# Fitting a nanobody to a DUF2845 domain

How can a binder cover nonpolar side chains that lie among charged ones? Shielding hydrocarbon from water is favorable, but burying a charge without a partner is costly. This site on a DUF2845 domain-containing protein from Xanthomonadales poses that problem, with both kinds of residue side by side on its strands. All binding effects here are estimated from computed structures, and none has been tested experimentally.

Target sequence: MKAVWLLAGLLSCLDATAQSARFGSRMISIGDDADRVRDVAGSPEKTEAIDPDNPALSVWTYRRKGRVIDLWIAGGKVVRVDDRKAEASDS

Starting nanobody: QLQLVESGGGLVQAGGSMRLSCAASGSSSFNVAGWHRQAPGKQRELVAAILFGTLVYDDSVKGRFTISRDNTKNTVYLQMNSLKVEDTAVYYCARYRRTNGRLETYWGQGTQVTVSS

Structure prediction before any mutation:
Amino acid sequence: MKAVWLLAGLLSCLDATAQSARFGSRMISIGDDADRVRDVAGSPEKTEAIDPDNPALSVWTYRRKGRVIDLWIAGGKVVRVDDRKAEASDS
Amino acid sequence: QLQLVESGGGLVQAGGSMRLSCAASGSSSFNVAGWHRQAPGKQRELVAAILFGTLVYDDSVKGRFTISRDNTKNTVYLQMNSLKVEDTAVYYCARYRRTNGRLETYWGQGTQVTVSS
Repeated sequence: MKAVWLLAGLLSCLDATAQSARFGSRMISIGDDADRVRDVAGSPEKTEAIDPDNPALSVWTYRRKGRVIDLWIAGGKVVRVDDRKAEASDS
Repeated sequence: QLQLVESGGGLVQAGGSMRLSCAASGSSSFNVAGWHRQAPGKQRELVAAILFGTLVYDDSVKGRFTISRDNTKNTVYLQMNSLKVEDTAVYYCARYRRTNGRLETYWGQGTQVTVSS
């Protein structure tokens, strides 16, 4: 099993990126395991792998009440959270 | 029309060093880039990636390889030190972006790295 080393934090502050996203009363944060993401948020609306033949890096998309949340998953862990307002053409 | 241009590959002795470069043509910038490799008879595997501010390395290269980028040149680098024969592969750079809610992945054509004993 491949280990993933995360050096998150500094650039996310400069880019005004989210460190976590709320799913009901619970939160998903950078560093969370993909298993916890499924437990807290359920199945994503869609999953997109960078390399379908070796999906070590993927994006999981959730839609919540006018919000779109993209979780970037590397090595089975959340490495980035994007939380944006859904556009009318987002489907 | 985005194109990725890899350079820097070639033949190197075991224990040596080599730096690969991947420049992106066009007007786009990327926050997500990576290097992958495919050895003969094996599936392509992730070597290293930059995910916005996060660096990811495969365990087999950790401590020997360093991924970096120069945003002013829209170029991503892979510095490979302490090279081993098993690092011999075609190395592909990749860039990733989301456009209109879709993930788009762009691959280079690959550059051969051969490590001789």

Numbering is sequential along each chain, with no antibody scheme. Every step makes replacements in the reference, the best binder so far, which is initially the starting nanobody. Replacements come in pairs, so each outcome belongs to the pair.

## The binding loops and the target's strands

Step 1. Is any binding penalty predicted from F to N at position 52 and Y to D at position 96?

Result: Yes, a penalty, so the reference stays. In the reference, F52 in CDR2 rests against target W72 and R80, and Y96 in CDR3 against target I50 and L57. The variant cannot be placed reliably, but small polar groups plausibly cover this surface poorly.

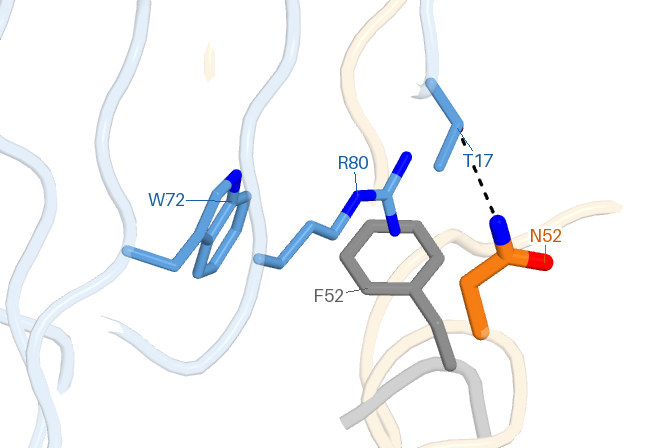
F to N at position 52 near target T17, W72 and R80, with the old side chain gray, the new one orange and target residues blue. These views use one predicted model apiece and draw its polar contacts as dashes; the text follows the consensus of the predictions, so the two can differ.

Step 2. Would R to K at position 98 with G to V at position 101 make a stronger or weaker candidate?

Result: Stronger, by prediction, and this becomes the reference. K98 keeps arginine's salt bridges to target E48 and D70 and adds packing against V59, D70 and W72, perhaps because its slimmer tip fits more closely. V101 preserves a backbone hydrogen bond to target K46, while binder N100 gains a hydrogen bond to target R84.

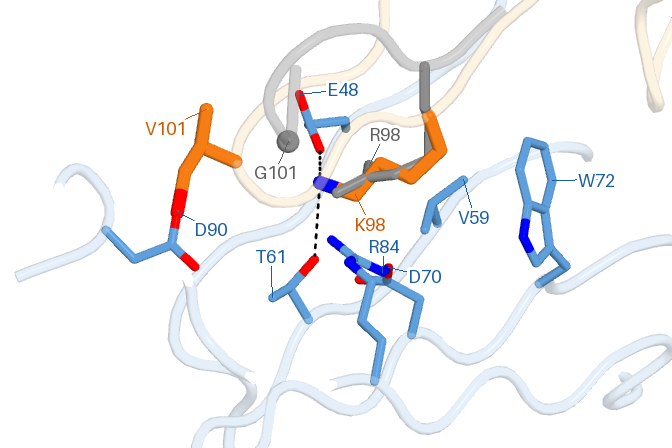
R to K at position 98 and G to V at position 101, with target E48, V59, D70, W72 and R84.

Step 3. What is the expected effect of K to H at position 98 and T to E at position 99?

Result: They are expected to diminish binding and are dropped. H98 retains lysine's packing but loses its salt bridges, and E99 finds no lasting partner. Histidine is mostly neutral, so the cost may lie in giving up polar contacts with nothing in return.

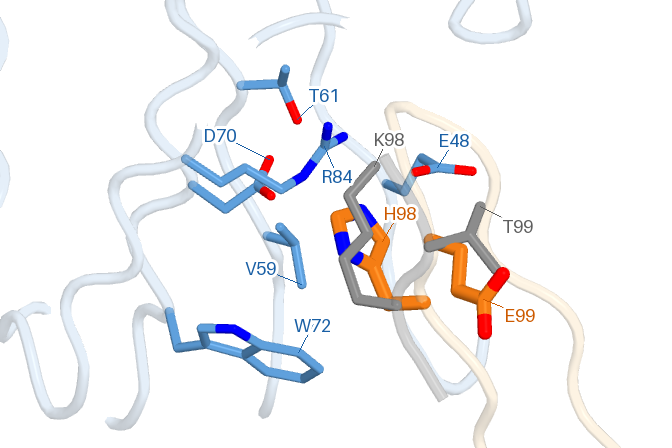
K to H at position 98 and T to E at position 99, with target E48, D70, W72 and R84.

Step 4. How would you describe the impact of T to Y at position 54 and L to R at position 103?

Result: Negative in the model, so the reference stands. Either residue at 54 touches target V79. L103 lies against target E48, I50 and W72, with a backbone hydrogen bond to E48. R103 forms a salt bridge to E48 but loses that bond, leaves I50 and W72, and approaches the like charge of target K46. The binder shifts, and K98 and V101 lose polar contacts, suggesting a poor trade.

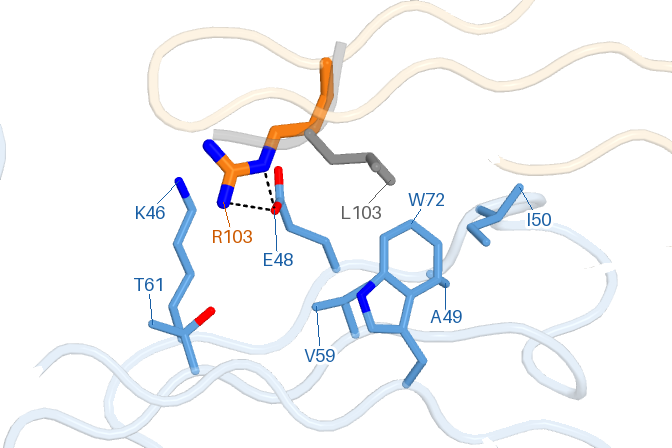
L to R at position 103, with target K46, E48, I50 and W72.

Step 5. Any binding penalty from V to W at position 32 and L to N at position 103?

Result: Yes, a large predicted penalty, and neither is kept. V32 in CDR1 and L103 both meet target W72 in the reference. The variant has no dependable placement, so crowding by tryptophan and lost nonpolar cover with asparagine are only possible explanations.

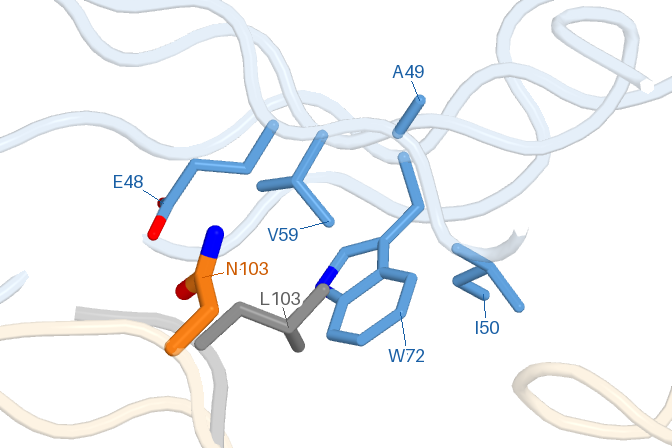
L to N at position 103, laid onto the reference pose, with target E48, I50, V59 and W72.

## Around target I50

Step 6. Would Y to V at position 96 with T to V at position 105 bind more strongly or more weakly?

Result: More strongly, the model suggests, and both carry forward. V96 still touches target I50. V105 now joins it, where threonine made no stable contact, as does binder W107. Exchanging threonine's hydroxyl for a methyl plausibly helps enclose I50 in hydrocarbon, outweighing packing lost at target V79 and D70.

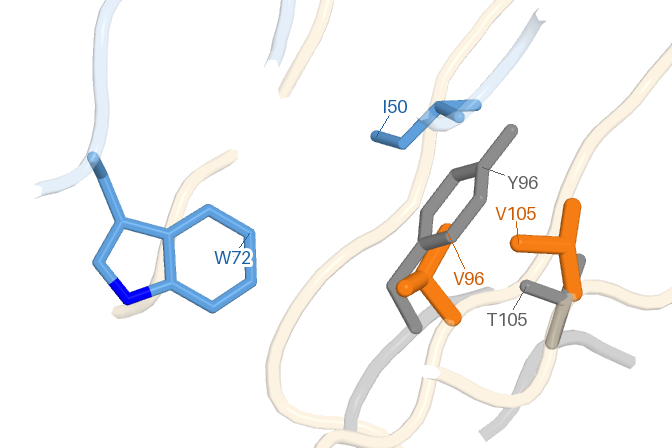
Y to V at position 96 and T to V at position 105, with target I50 and W72.

Step 7. In short, what should R to Y at position 102 and V to E at position 105 do?

Result: They are expected to diminish binding greatly, and the reference holds. Either residue at 102 only grazes target K46 and E48. E105 gives up valine's packing against target I50, and binder W107 loses it too. A carboxylate beside nonpolar I50 and acidic D51 is the likelier problem, despite packing gained elsewhere.

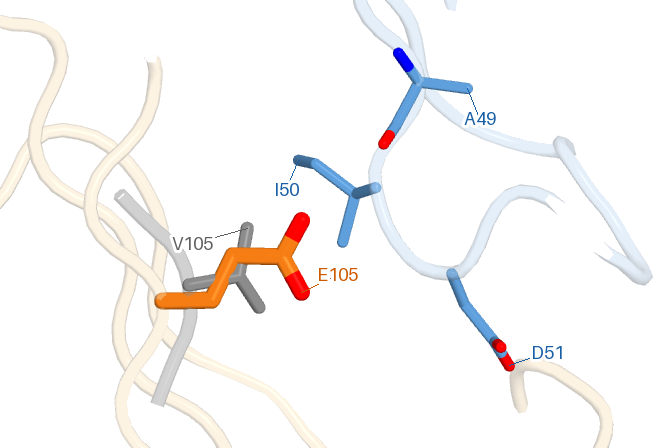
V to E at position 105, with target A49, I50 and D51.

Step 8. What impact do A to G at position 49 and L to Q at position 103 have?

Result: A strongly negative one is predicted, so both are dropped. Binder A49 only brushes target L57, whereas L103 spans target E48, A49, I50, V59 and W72. No trustworthy complex emerges. Glutamine may be too polar for that patch, though glycine could also loosen CDR2.

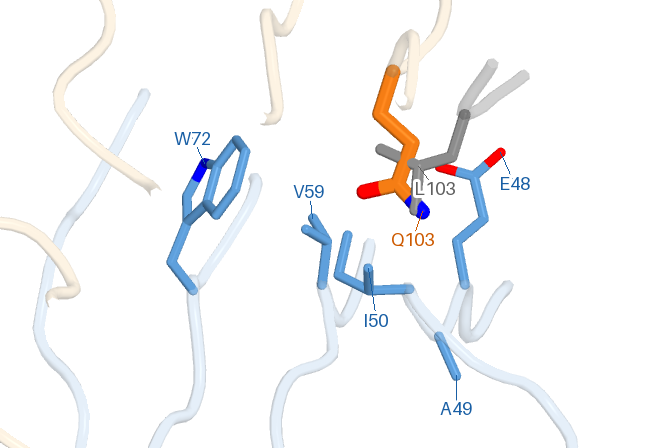
L to Q at position 103, with target E48, A49, I50, V59 and W72.

Step 9. Is there a binding penalty from A to F at position 94 and V to T at position 101?

Result: None is predicted, and no bonus either, so the reference stays. F94 reaches target I50 and L57, where alanine hardly makes contact. T101 keeps the backbone bond to target K46 and adds contact with D90. Binder N100 loses its hydrogen bond to target R84, which may cancel these gains.

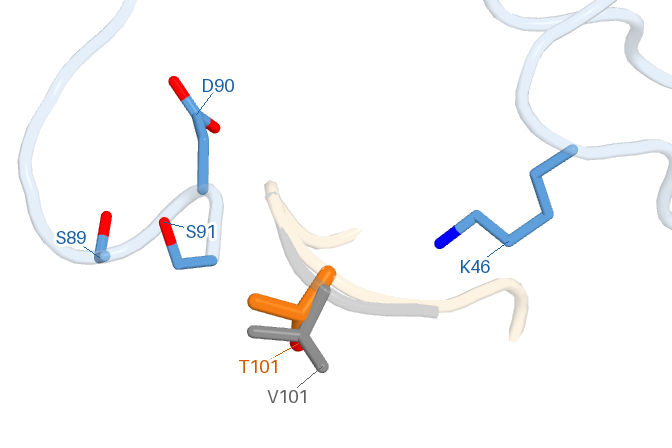
V to T at position 101, with target K46, S89, D90 and S91.

## The CDR2 flank and the CDR3 tip

Step 10. Would T to F at position 54 with R to N at position 102 make a stronger or weaker candidate?

Result: Weaker, as modeled, and it is set aside. Before and after, position 54 merely skims target V79, and position 102 target K46 and E48. The contacts do not explain the decline.

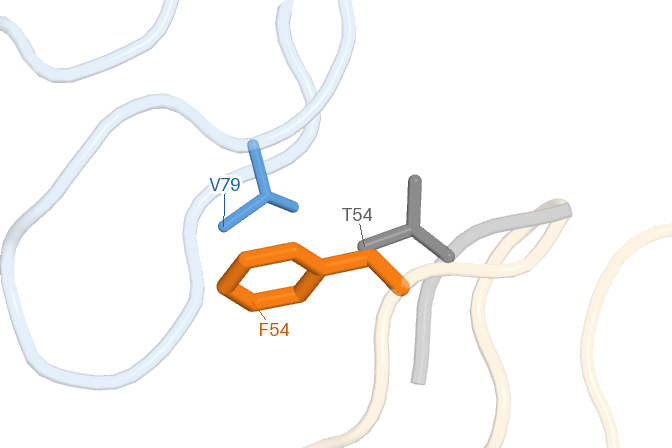
T to F at position 54, with target V79.

Step 11. What is the expected effect of K to Q at position 98 and V to W at position 101?

Result: Essentially no effect is expected, leaving the reference unchanged. Q98 trades the salt bridge to target E48 and contact with W72 for a hydrogen bond to D70, and removes a positive charge near K46. W101 keeps its backbone bond and spreads over target K46, T61 and R63. Gains and losses appear to balance.

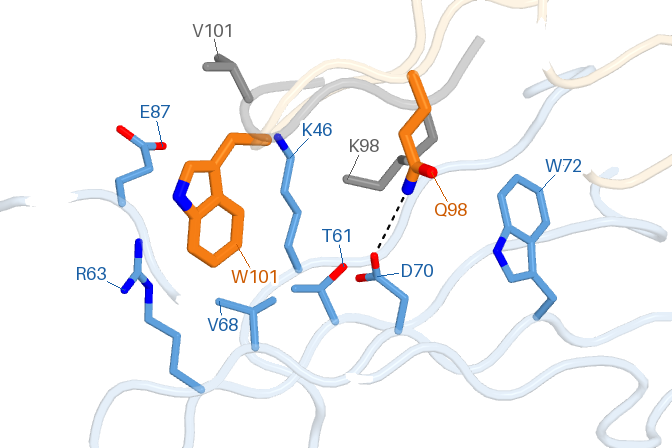
K to Q at position 98 and V to W at position 101, with target K46, T61, R63, D70 and W72.

Step 12. How would you describe the impact of K to V at position 98 and V to P at position 101?

Result: Negative, by prediction, so neither carries forward. V98 still touches target W72 but offers no polar substitute for the salt bridge to E48. P101 retains the backbone bond to target K46, yet binder N100 loses contact with target S89 and D90. Either the missing polar group or a stiffer loop could be responsible.

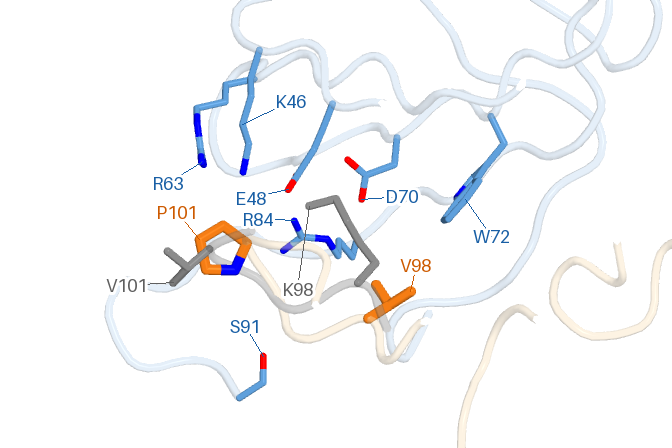
K to V at position 98 and V to P at position 101, with target K46, E48, D70 and W72.

Step 13. Any binding penalty from F to P at position 52 and T to A at position 54?

Result: None; a bonus is predicted, and this becomes the reference. P52 leaves target W72 but stays against R80 and gains a backbone hydrogen bond to it. A54, like threonine, scarcely reaches target V79. Binder L51 moves from target L57 to R80, so proline may be shaping CDR2 to suit that strand.

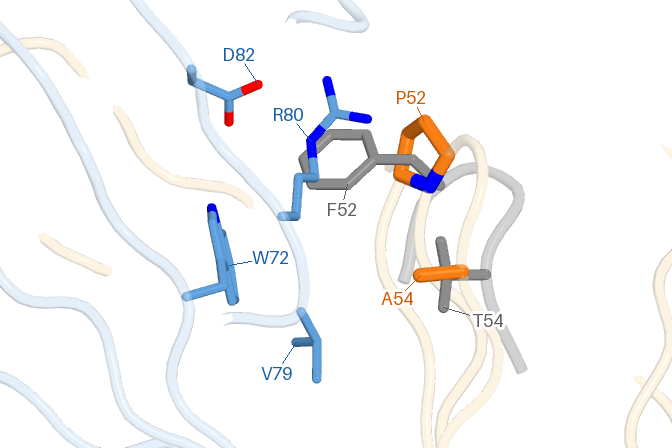
F to P at position 52 and T to A at position 54, with target W72, V79, R80 and D82.

Step 14. Would P to A at position 52 with N to L at position 100 bind more strongly or more weakly?

Result: Neither; predicted binding is about equal, and the reference stays. A52 loses proline's hold on target R80. L100 exchanges hydrogen bonds to target R84 and E87 for packing against V68, R84 and E87, plus a backbone bond to R63. One loop may be compensating for the other.

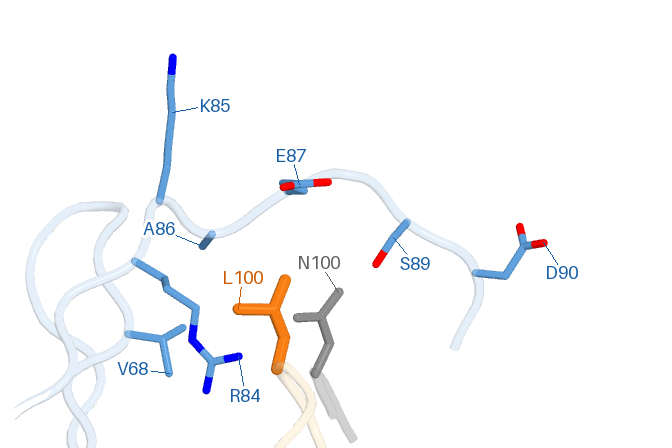
N to L at position 100, with target V68, R84, E87 and D90.

## CDR3 across target E48 and V59

Step 15. Briefly, what should V to E at position 96 and K to Y at position 98 do?

Result: They are expected to diminish binding sharply and are dropped. In the reference, V96 covers target I50 and K98 pairs with target E48. The variant's placement is uncertain, but glutamate would bring charge to a nonpolar spot, and bulky tyrosine cannot supply lysine's salt bridge.

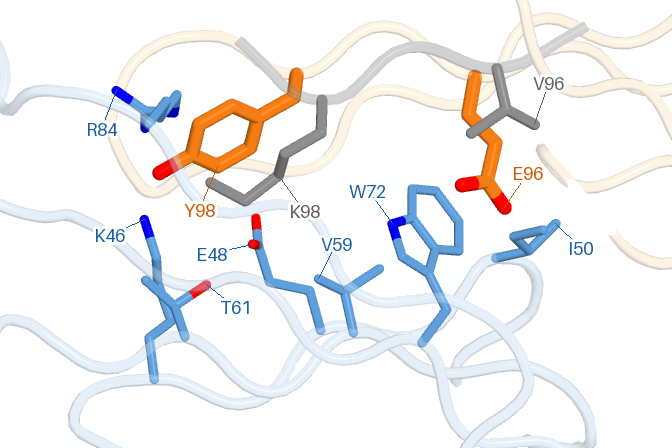
V to E at position 96 and K to Y at position 98, laid onto the reference pose, with target E48, I50, V59 and W72.

Step 16. What impact do K to Y at position 98 and L to H at position 103 have?

Result: A strongly negative one in the model, so the reference holds. K98 and L103 both contact target E48 and V59, where rigid rings might fit poorly. With no reliable arrangement for the variant, that remains an inference.

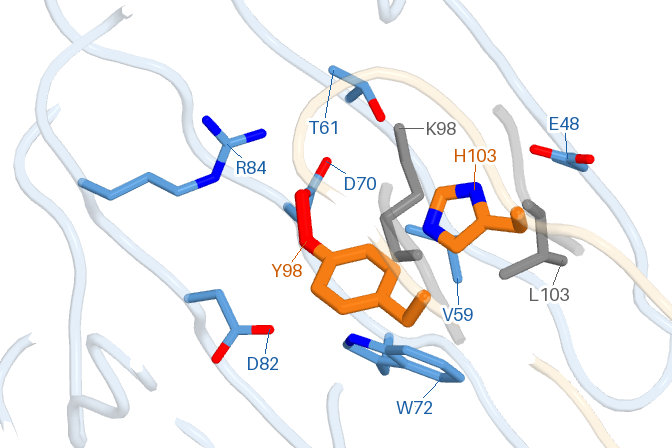
K to Y at position 98 and L to H at position 103, with target E48, V59, D70 and W72.

Step 17. Is there a binding penalty from N to K at position 100 and L to M at position 103?

Result: Yes, a penalty is predicted, and neither is kept. K100 swaps asparagine's hydrogen bonds for a salt bridge to target E87, while pressing against positively charged R84. M103 keeps all of leucine's partners. Charge repulsion or methionine's greater flexibility may account for the cost.

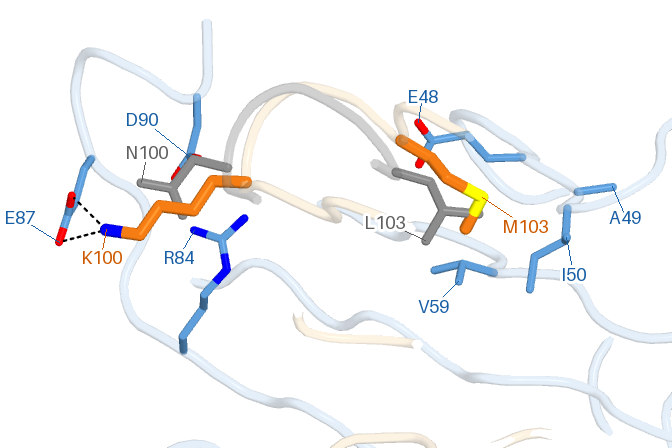
N to K at position 100 and L to M at position 103, with target E48, I50, R84 and E87.

## The whole interface

The best design is the reference from step 13, with far better predicted binding than the start. It carries K98 and V101 from step 2, V96 and V105 from step 6, and P52 and A54 from step 13.

Final nanobody: QLQLVESGGGLVQAGGSMRLSCAASGSSSFNVAGWHRQAPGKQRELVAAILPGALVYDDSVKGRFTISRDNTKNTVYLQMNSLKVEDTAVYYCARVRKTNVRLEVYWGQGTQVTVSS

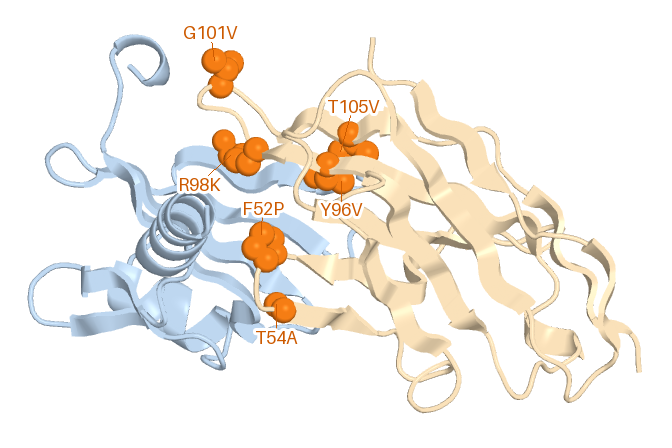
The final complex, with the target pale blue, the binder pale orange and side chains that differ from the start as orange spheres.

The predictions favor nonpolar cover for target I50, V59 and W72. Binder L103 spans this patch, V96, V105 and W107 gather around I50, and V32 and L51 meet W72. Backbone hydrogen bonds link binder V101, L103 and P52 to target K46, E48 and R80 respectively, while binder R44 in the framework pairs with target D51.

At binder position 98, the models favor a slender side chain whose polar tip reaches target E48 or D70: lysine, or glutamine when accompanied by W101. Position 101 accepts varied sizes, probably because its bond uses the backbone. Position 100 can offer asparagine's hydrogen bonds or, alongside A52, leucine's packing.

Although no replacement is tested alone, the predictions argue against acidic residues at 96 or 105, rings or valine at 98, lysine at 100, and giving up leucine at 103, especially for a polar side chain.